# Editing a minibinder against a KTSC domain

An arginine on a loop, long and positively charged, was the most distinctive residue of the site studied here. It belonged to the target, a KTSC domain-containing protein from Halobacteria.

Target sequence: MLASVTRTRTPVDSTSLASVGYDPEEETLEIEFHSGGVYRYADVPQSVYQELLSARSHGSYFHENIRGAYDYRRVR

Starting minibinder, 71 residues: SLEERKFKEFLPLARELLKKMPGPYIKPEDGKVELIFEKDGEEVGLSAKRSFEKYKDNIPAFIAFMNELAQ

Modelled complex:
Amino acid sequence: MLASVTRTRTPVDSTSLASVGYDPEEETLEIEFHSGGVYRYADVPQSVYQELLSARSHGSYFHENIRGAYDYRRVR
Amino acid sequence: SLEERKFKEFLPLARELLKKMPGPYIKPEDGKVELIFEKDGEEVGLSAKRSFEKYKDNIPAFIAFMNELAQ
């Protein structure tokens, strides 16, 4: 059985975000920043994750729609 | 609006409860208020807006929740 495989992050083309991952069963969004931190956001709808991926600016979308809108824990 | 006023009144309570917690306390930025503290060695941030929406009609439950986090 593969433990902890459900959190796969994909690199994104952004000056602030390095990679993004999402677990639809847990509704958890995970963001790695170029500054080195990895943050796990709780109760994030899958539609918000898809909008982040589709945004013209990933960093702007994060600051406008995710930062301050969801509880989080820094995991690295 | 009435909700904005109630939210503004909620924030001082949240701030007082944060003083009981170890770790940094970060000021709000551009109307996005986060309640940031350390729990078990990890940085934790709670959306002040989500906390307000969840607890605005049951402030004692918010106090109990925050006190439990402070343990």

All structures and binding outcomes below were computed, and none was tested by experiment.

In the starting model, the binder's third strand paired backbone to backbone with target Tyr72 and Arg74, while binder Glu29 and Glu34 formed salt bridges with the target's loop arginine, Arg67. Each design edited the best binder so far, called the reference.

## Design 1

The p.Glu42Tyr edit gave what was predicted to be a worse binder, and was dropped. Glu42, on the binder's third strand, had both packed against target Arg73 and formed a salt bridge with it. Tyrosine kept the packing but had no charge to offer, which suggested that the charge pairing was what counted.

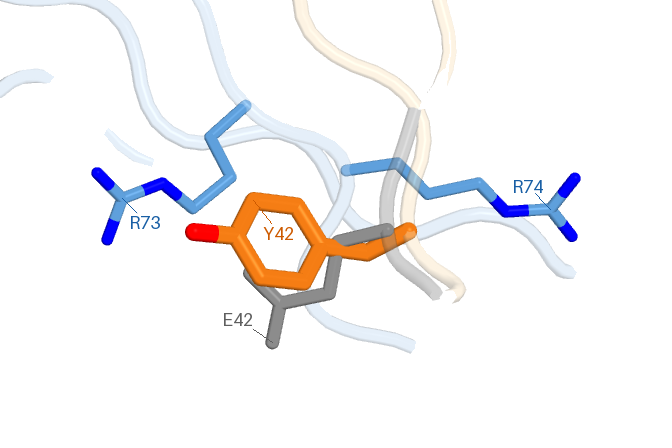
The p.Glu42Tyr edit, with the old side chain gray, the new one orange, and target Arg73 and Arg74 blue. Only one of the repeated predictions is pictured each time, with dashes for its possible hydrogen bonds; the description keeps to bonds found in a majority of the models.

## Design 2

Once p.Glu34Arg, p.Leu46His and p.Ser47Asn were introduced, the predicted interaction weakened sharply, and the reference stood. The binder could no longer be placed reliably. Its Glu34 had paired with target Arg67, while its Leu46 and Ser47 had lain along target residues Gly68 to Asp71. An arginine facing Arg67 may have been repelled, though no edit could be singled out.

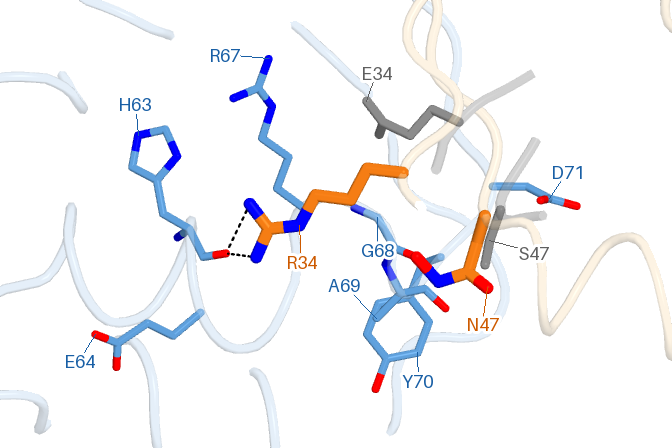
The p.Ser47Asn and p.Glu34Arg edits beside target Arg67 through Asp71.

## Design 3

The p.Glu43His variant, set against the reference, was a far weaker binder in the prediction and was discarded. On the binder's third strand, Glu43 had packed against and hydrogen-bonded to target Tyr72, while its backbone paired with target Arg74. Histidine, a mostly neutral ring, perhaps could not stand in for a flexible carboxylate, but there was no dependable model of the complex to check this.

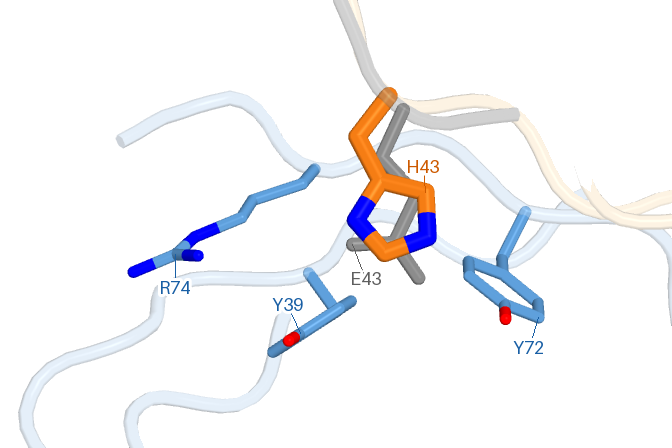
The p.Glu43His edit with target Tyr39, Tyr72 and Arg74.

## Design 4

For the variant with p.Ile36Trp, p.Gly45Ile and p.Leu46Lys, modeled binding was much worse, so the reference stayed. Binder Gly45 had paired with the backbone of target Tyr72, a residue that binder Ile36 only grazed, and binder Leu46 had rested on target Asp71. Added bulk near Tyr72 might have held the strands apart, although the variant's placement was uncertain.

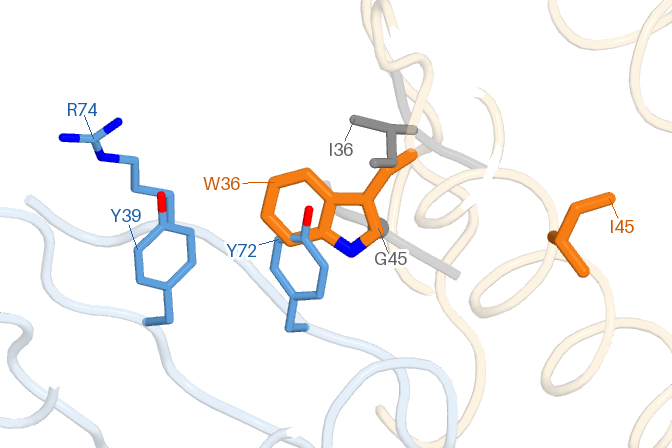
The p.Gly45Ile and p.Ile36Trp edits laid onto the reference pose, with target Tyr39, Tyr72 and Arg74.

## Design 5

Next came p.Glu29Asp, p.Val44Phe and p.Gly45Asn. Predicted affinity worsened greatly, and none was kept. The edits shortened the binder's loop acid facing target Arg67, enlarged the valine lying on target Arg73, and added a side chain opposite target Tyr72. With no trustworthy complex emerging, crowding of the paired strands was only a plausible explanation.

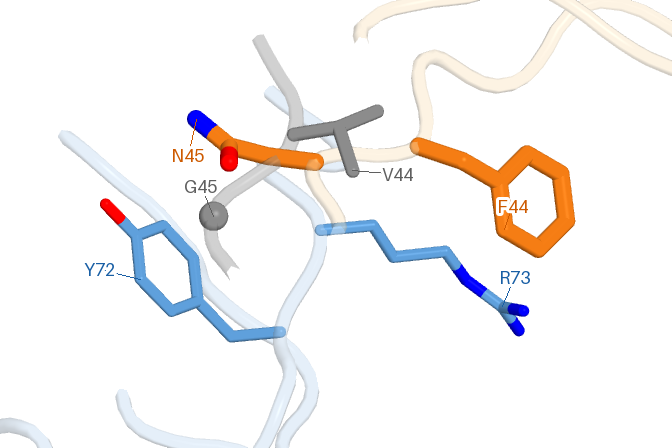
The p.Gly45Asn and p.Val44Phe edits near target Tyr72 and Arg73.

## Design 6

In sum, p.Glu43Phe, p.Leu46Lys and p.Arg50Tyr were a large predicted setback and were left behind. No clear binding mode remained. Phenylalanine could not supply the side-chain hydrogen bond of binder Glu43 to target Tyr72, and the other edits replaced residues that had packed along target Ala69 to Asp71. Any of these could have contributed.

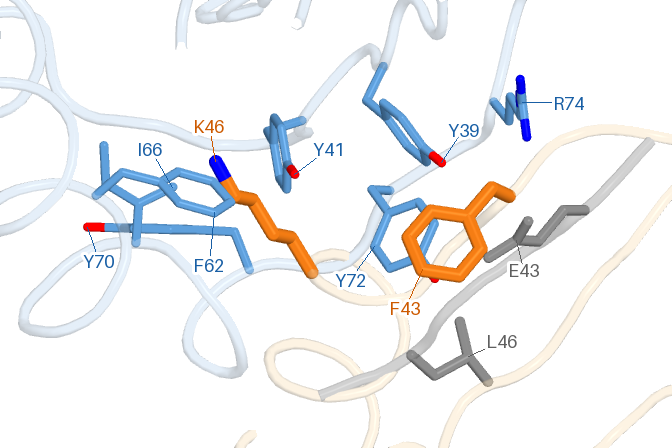
The p.Glu43Phe and p.Leu46Lys edits laid onto the reference pose, with target Tyr70, Tyr72 and Arg74.

## Design 7

Together, p.Glu29Tyr, p.Lys32Gly and p.Ser47Tyr gave what was expected to be a much worse binder, and the reference held. The edits removed an acid facing target Arg67 and a lysine bonded to the backbone of target Glu64. They also put a large ring where a small serine had fitted against target Gly68 to Asp71. The docking became too uncertain to show which change mattered.

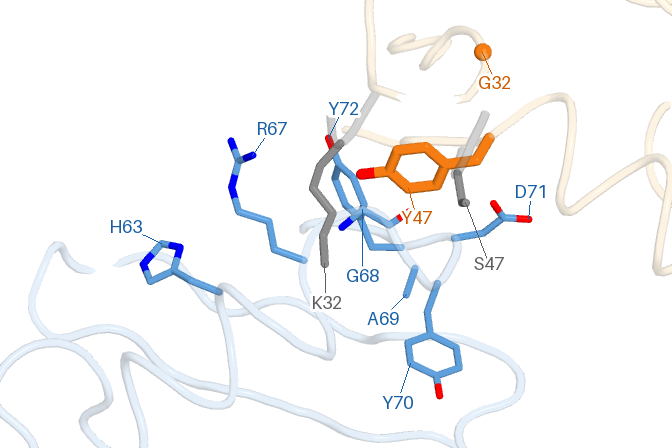
The p.Ser47Tyr and p.Lys32Gly edits with target His63 and Arg67 through Tyr72.

## Design 8

Once p.Lys27Asp, p.Ser51Lys and p.Asp57Asn were introduced, the predicted interaction strengthened, and this design became the reference. On the binder's second helix, Ser51 had made no lasting contact, whereas the longer, positive Lys51 reached target Asp71 in a salt bridge. Binder positions 27 and 57 had no stable contact before or after, and binder Glu29 lost its bridge to target Arg67. The new charge pair was a likely contributor, though this design did not isolate it.

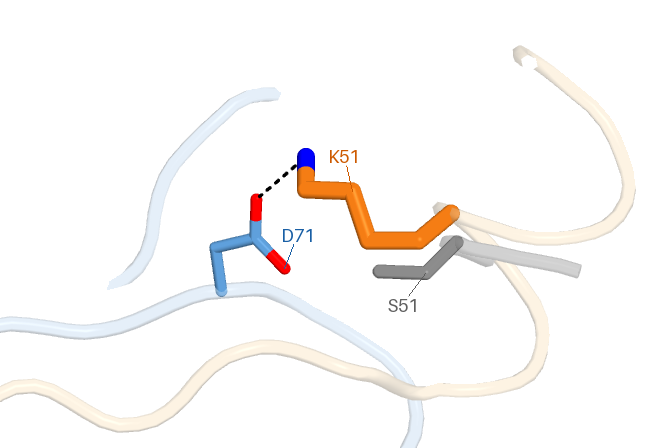
The p.Ser51Lys edit with target Asp71.

## Design 9

The p.Gly45Phe variant, set against the new reference, was modeled as a far weaker binder and was rejected. It had no reliable position on the target. Binder Gly45 had hydrogen-bonded to target Tyr72 through the backbone, which phenylalanine could in principle also do. The likelier problem was therefore space, since glycine allowed a close approach that a ring could block.

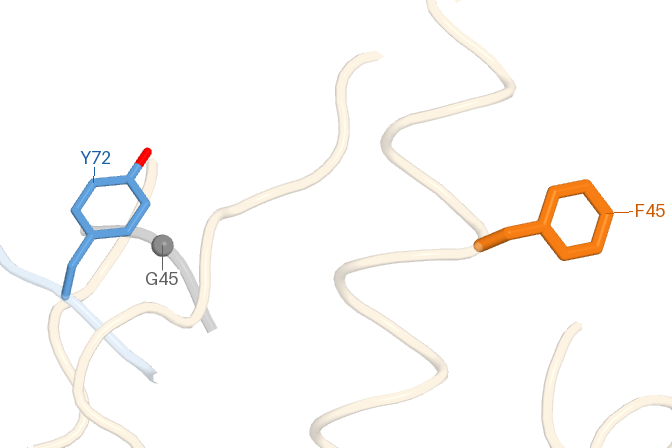
The p.Gly45Phe edit laid onto the reference pose, with target Tyr72.

## Design 10

For the p.Lys51Asn variant, computed binding was worse, so lysine stayed. Binder Asn51 still reached target Asp71, but with a hydrogen bond in place of the salt bridge. This single edit supported the idea that a positive charge served better here than polarity alone.

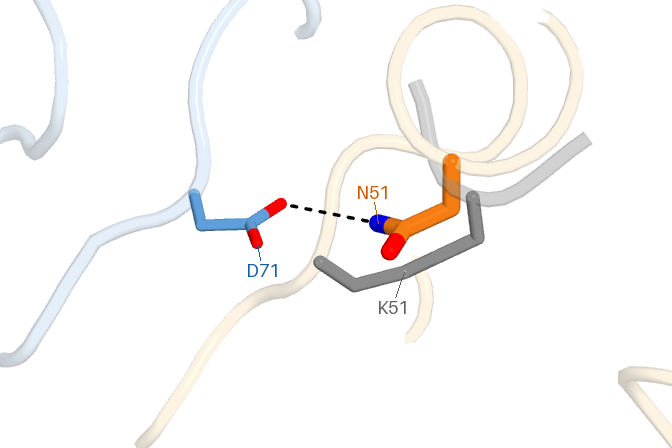
The p.Lys51Asn edit with target Asp71.

## Design 11

Next came p.Gly23Asn. Predicted affinity improved greatly, and the design became the reference. Neither residue at this binder loop position made a persistent contact with the target. Elsewhere, however, binder Asp27 gained a salt bridge with target Arg67, and binder Glu29 recovered its own. Asparagine, being less flexible than glycine, may have steadied the segment presenting those acids, but the contacts did not reveal the mechanism.

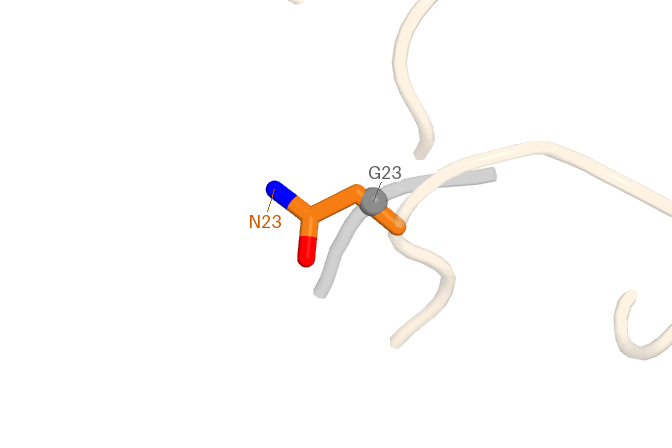
The p.Gly23Asn edit, with no target residue close enough to be drawn.

## Design 12

Taken together, p.Glu29Asp, p.Lys32His and p.Glu42Arg were a predicted setback and were not retained. Binder Asp29 kept the bridge to target Arg67. Binder His32 leaned on target Gly68, giving up lysine's hydrogen bonds to the backbone of target His63 and Glu64. Binder Arg42, its charge reversed, exchanged the bridge to target Arg73 for packing and a backbone hydrogen bond at target Val75. The new contacts apparently did not repay the losses.

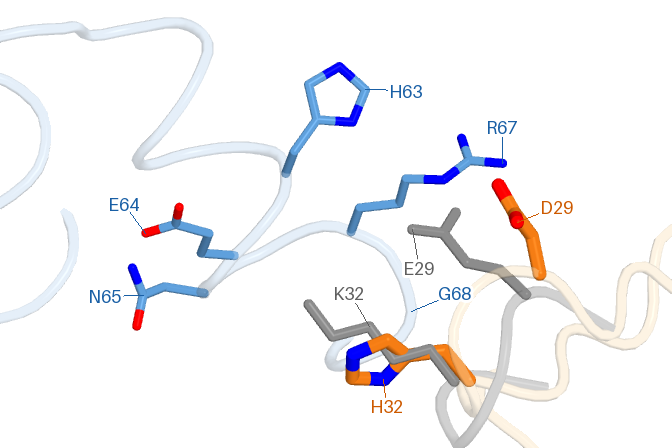
The p.Lys32His and p.Glu29Asp edits with target His63, Glu64, Arg67 and Gly68.

## Design 13

The edits p.Lys32Val, p.Ile36Leu and p.Arg50Met gave what was predicted to be a far worse binder, and were dropped. Binder Val32 had no side-chain donor for the backbone of target His63 and Glu64, and binder Met50 lost arginine's packing against target Tyr70. Binder Leu36 gained packing on target Tyr72, but binder Glu43 lost its own. Trading long, basic side chains for nonpolar ones seemed a poor match for this surface.

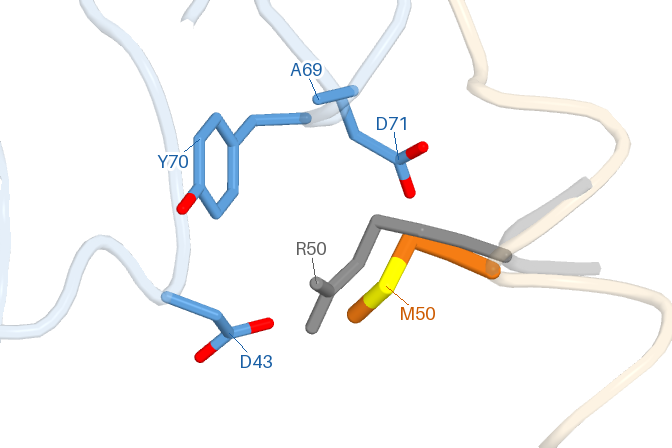
The p.Arg50Met edit with target Asp43, Ala69, Tyr70 and Asp71.

## Design 14

Once p.Leu46Asn was introduced, the modeled interaction weakened severely, leaving the reference unchanged. No dependable complex was found. Leu46, on the binder's third strand, had packed against target Asp71. Asparagine, polar and less suited to strands, may have disturbed either that packing or the binder's own fold.

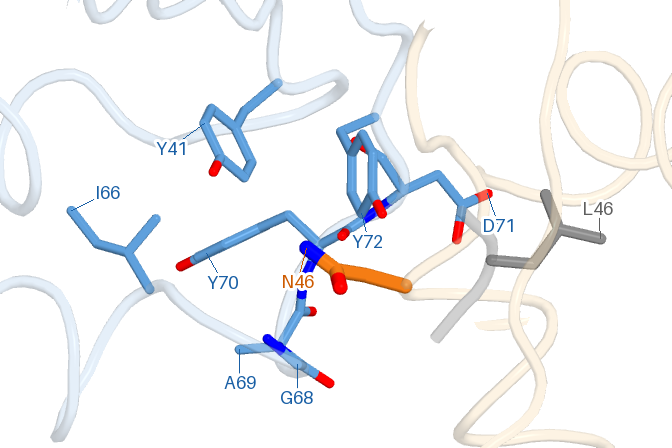
The p.Leu46Asn edit laid onto the reference pose, with target Gly68 through Tyr72.

## Design 15

The variant with p.Glu34Leu, p.Lys39Asn and p.Glu43Asp, set against the reference, was predicted to bind far more weakly and was discarded. The binder shifted, and none of the edited residues stayed in regular contact. Binder Glu42 also lost its bridge to target Arg73, and binder Ser47 its packing on target Ala69 and Tyr70. Aspartate may have been too short to reach target Tyr72, although the other edits could have shared the blame.

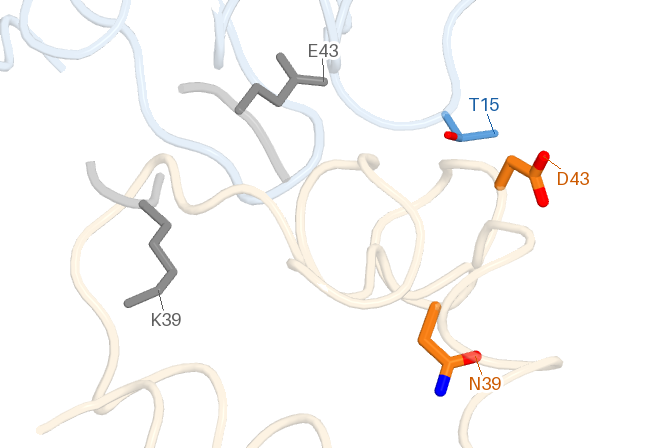
The p.Glu43Asp and p.Lys39Asn edits, with the old binder laid onto the new pose near target Thr15.

## Design 16

For the variant with p.Glu34Leu, p.Gly45Phe and p.Arg50Met, expected binding was much worse, and the reference stood. The replaced residues had touched target Gly68, Tyr72 and Tyr70, respectively, and the variant could not be docked with confidence. Phenylalanine at binder position 45 had done this alone in design 9, so little could be learned about its companions.

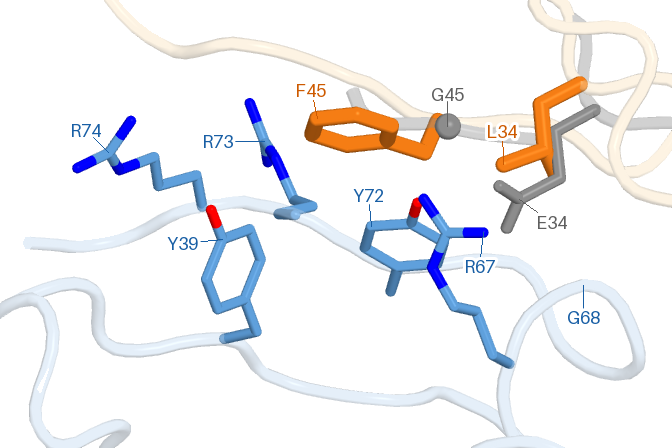
The p.Gly45Phe and p.Glu34Leu edits with target Arg67, Gly68 and Tyr72.

## Design 17

Next came p.Pro22Lys, p.Pro28Thr and p.Glu34Ile. Predicted affinity improved, and all three entered the reference. On the binder's second strand, Ile34 gave up glutamate's hydrogen bond to the backbone of target Gly68 but packed against both Gly68 and Arg67. Binder Lys32 gained a hydrogen bond to the backbone of target Arg67. Neither edited loop position had a sustained contact before or after. Isoleucine's preference for strands, or loops freed of proline, may have helped.

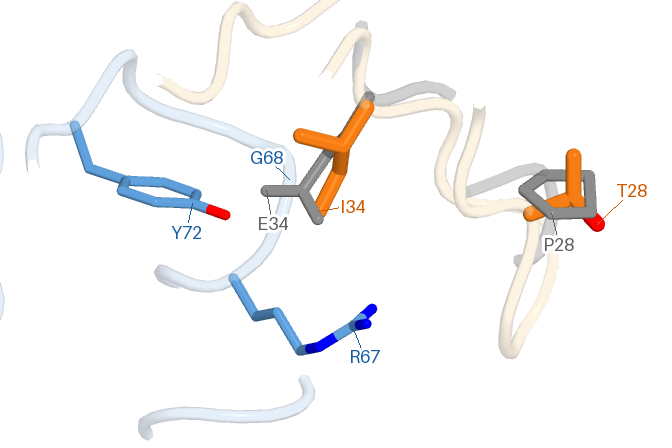
The p.Glu34Ile and p.Pro28Thr edits with target Arg67, Gly68 and Tyr72.

## Design 18

In sum, p.Asp27Leu, p.Lys32Arg and p.Asp40Gly were a predicted setback and were not kept. Binder Leu27 only brushed target Arg67, where aspartate had formed a salt bridge, and binder Ile34 lost its packing there. Binder Arg32 rested on target Gly68 and kept bonds to the backbone of target Glu64 and Arg67, but not His63. Binder position 40 remained without a stable contact. A looser hold on Arg67 was a plausible cause.

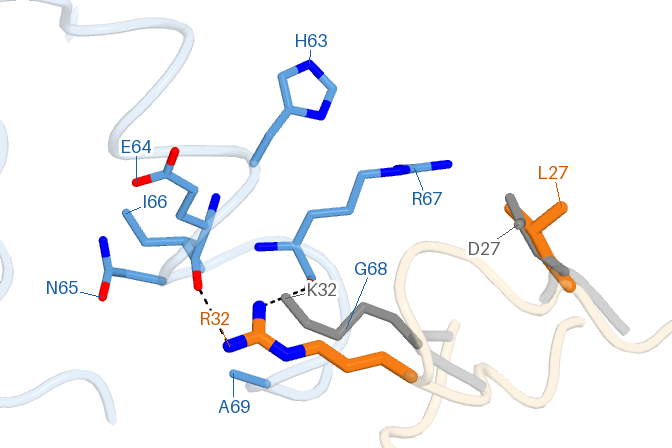
The p.Lys32Arg and p.Asp27Leu edits with target His63 through Ala69.

## What the predictions favored

Design 17 was the best overall, predicted to bind far better than the start. It carried p.Pro22Lys, p.Gly23Asn, p.Lys27Asp, p.Pro28Thr, p.Glu34Ile, p.Ser51Lys and p.Asp57Asn.

Final sequence: SLEERKFKEFLPLARELLKKMKNPYIDTEDGKVILIFEKDGEEVGLSAKRKFEKYKNNIPAFIAFMNELAQ

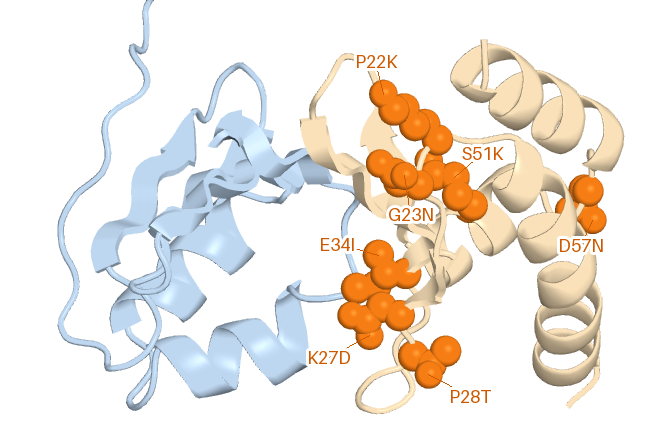
The whole final complex, with the target pale blue, the binder pale orange, and side chains that differ from the start as orange spheres.

The predictions favored an undisturbed third strand in the binder. That meant an acid at 42 facing target Arg73, glutamate at 43 and glycine at 45 against target Tyr72, and leucine at 46 on target Asp71. Binder Val44 and Ser47 completed this surface, though neither was edited alone.

Around that strand, the models preferred complementary charges: binder Asp27 and Glu29 for target Arg67, and binder Lys51 for target Asp71. Combined edits also pointed to binder Lys32 as a donor to the target backbone, binder Arg50 against target Tyr70, and binder Ile34 against target Arg67 and Gly68. Away from direct contact, asparagine was strongly preferred to glycine at binder position 23.

The changes to avoid, by these predictions, were bulk at binder position 45, replacement of binder Glu43 or Leu46, and loss of the charges that this design paired with target Arg67, Asp71 and Arg73.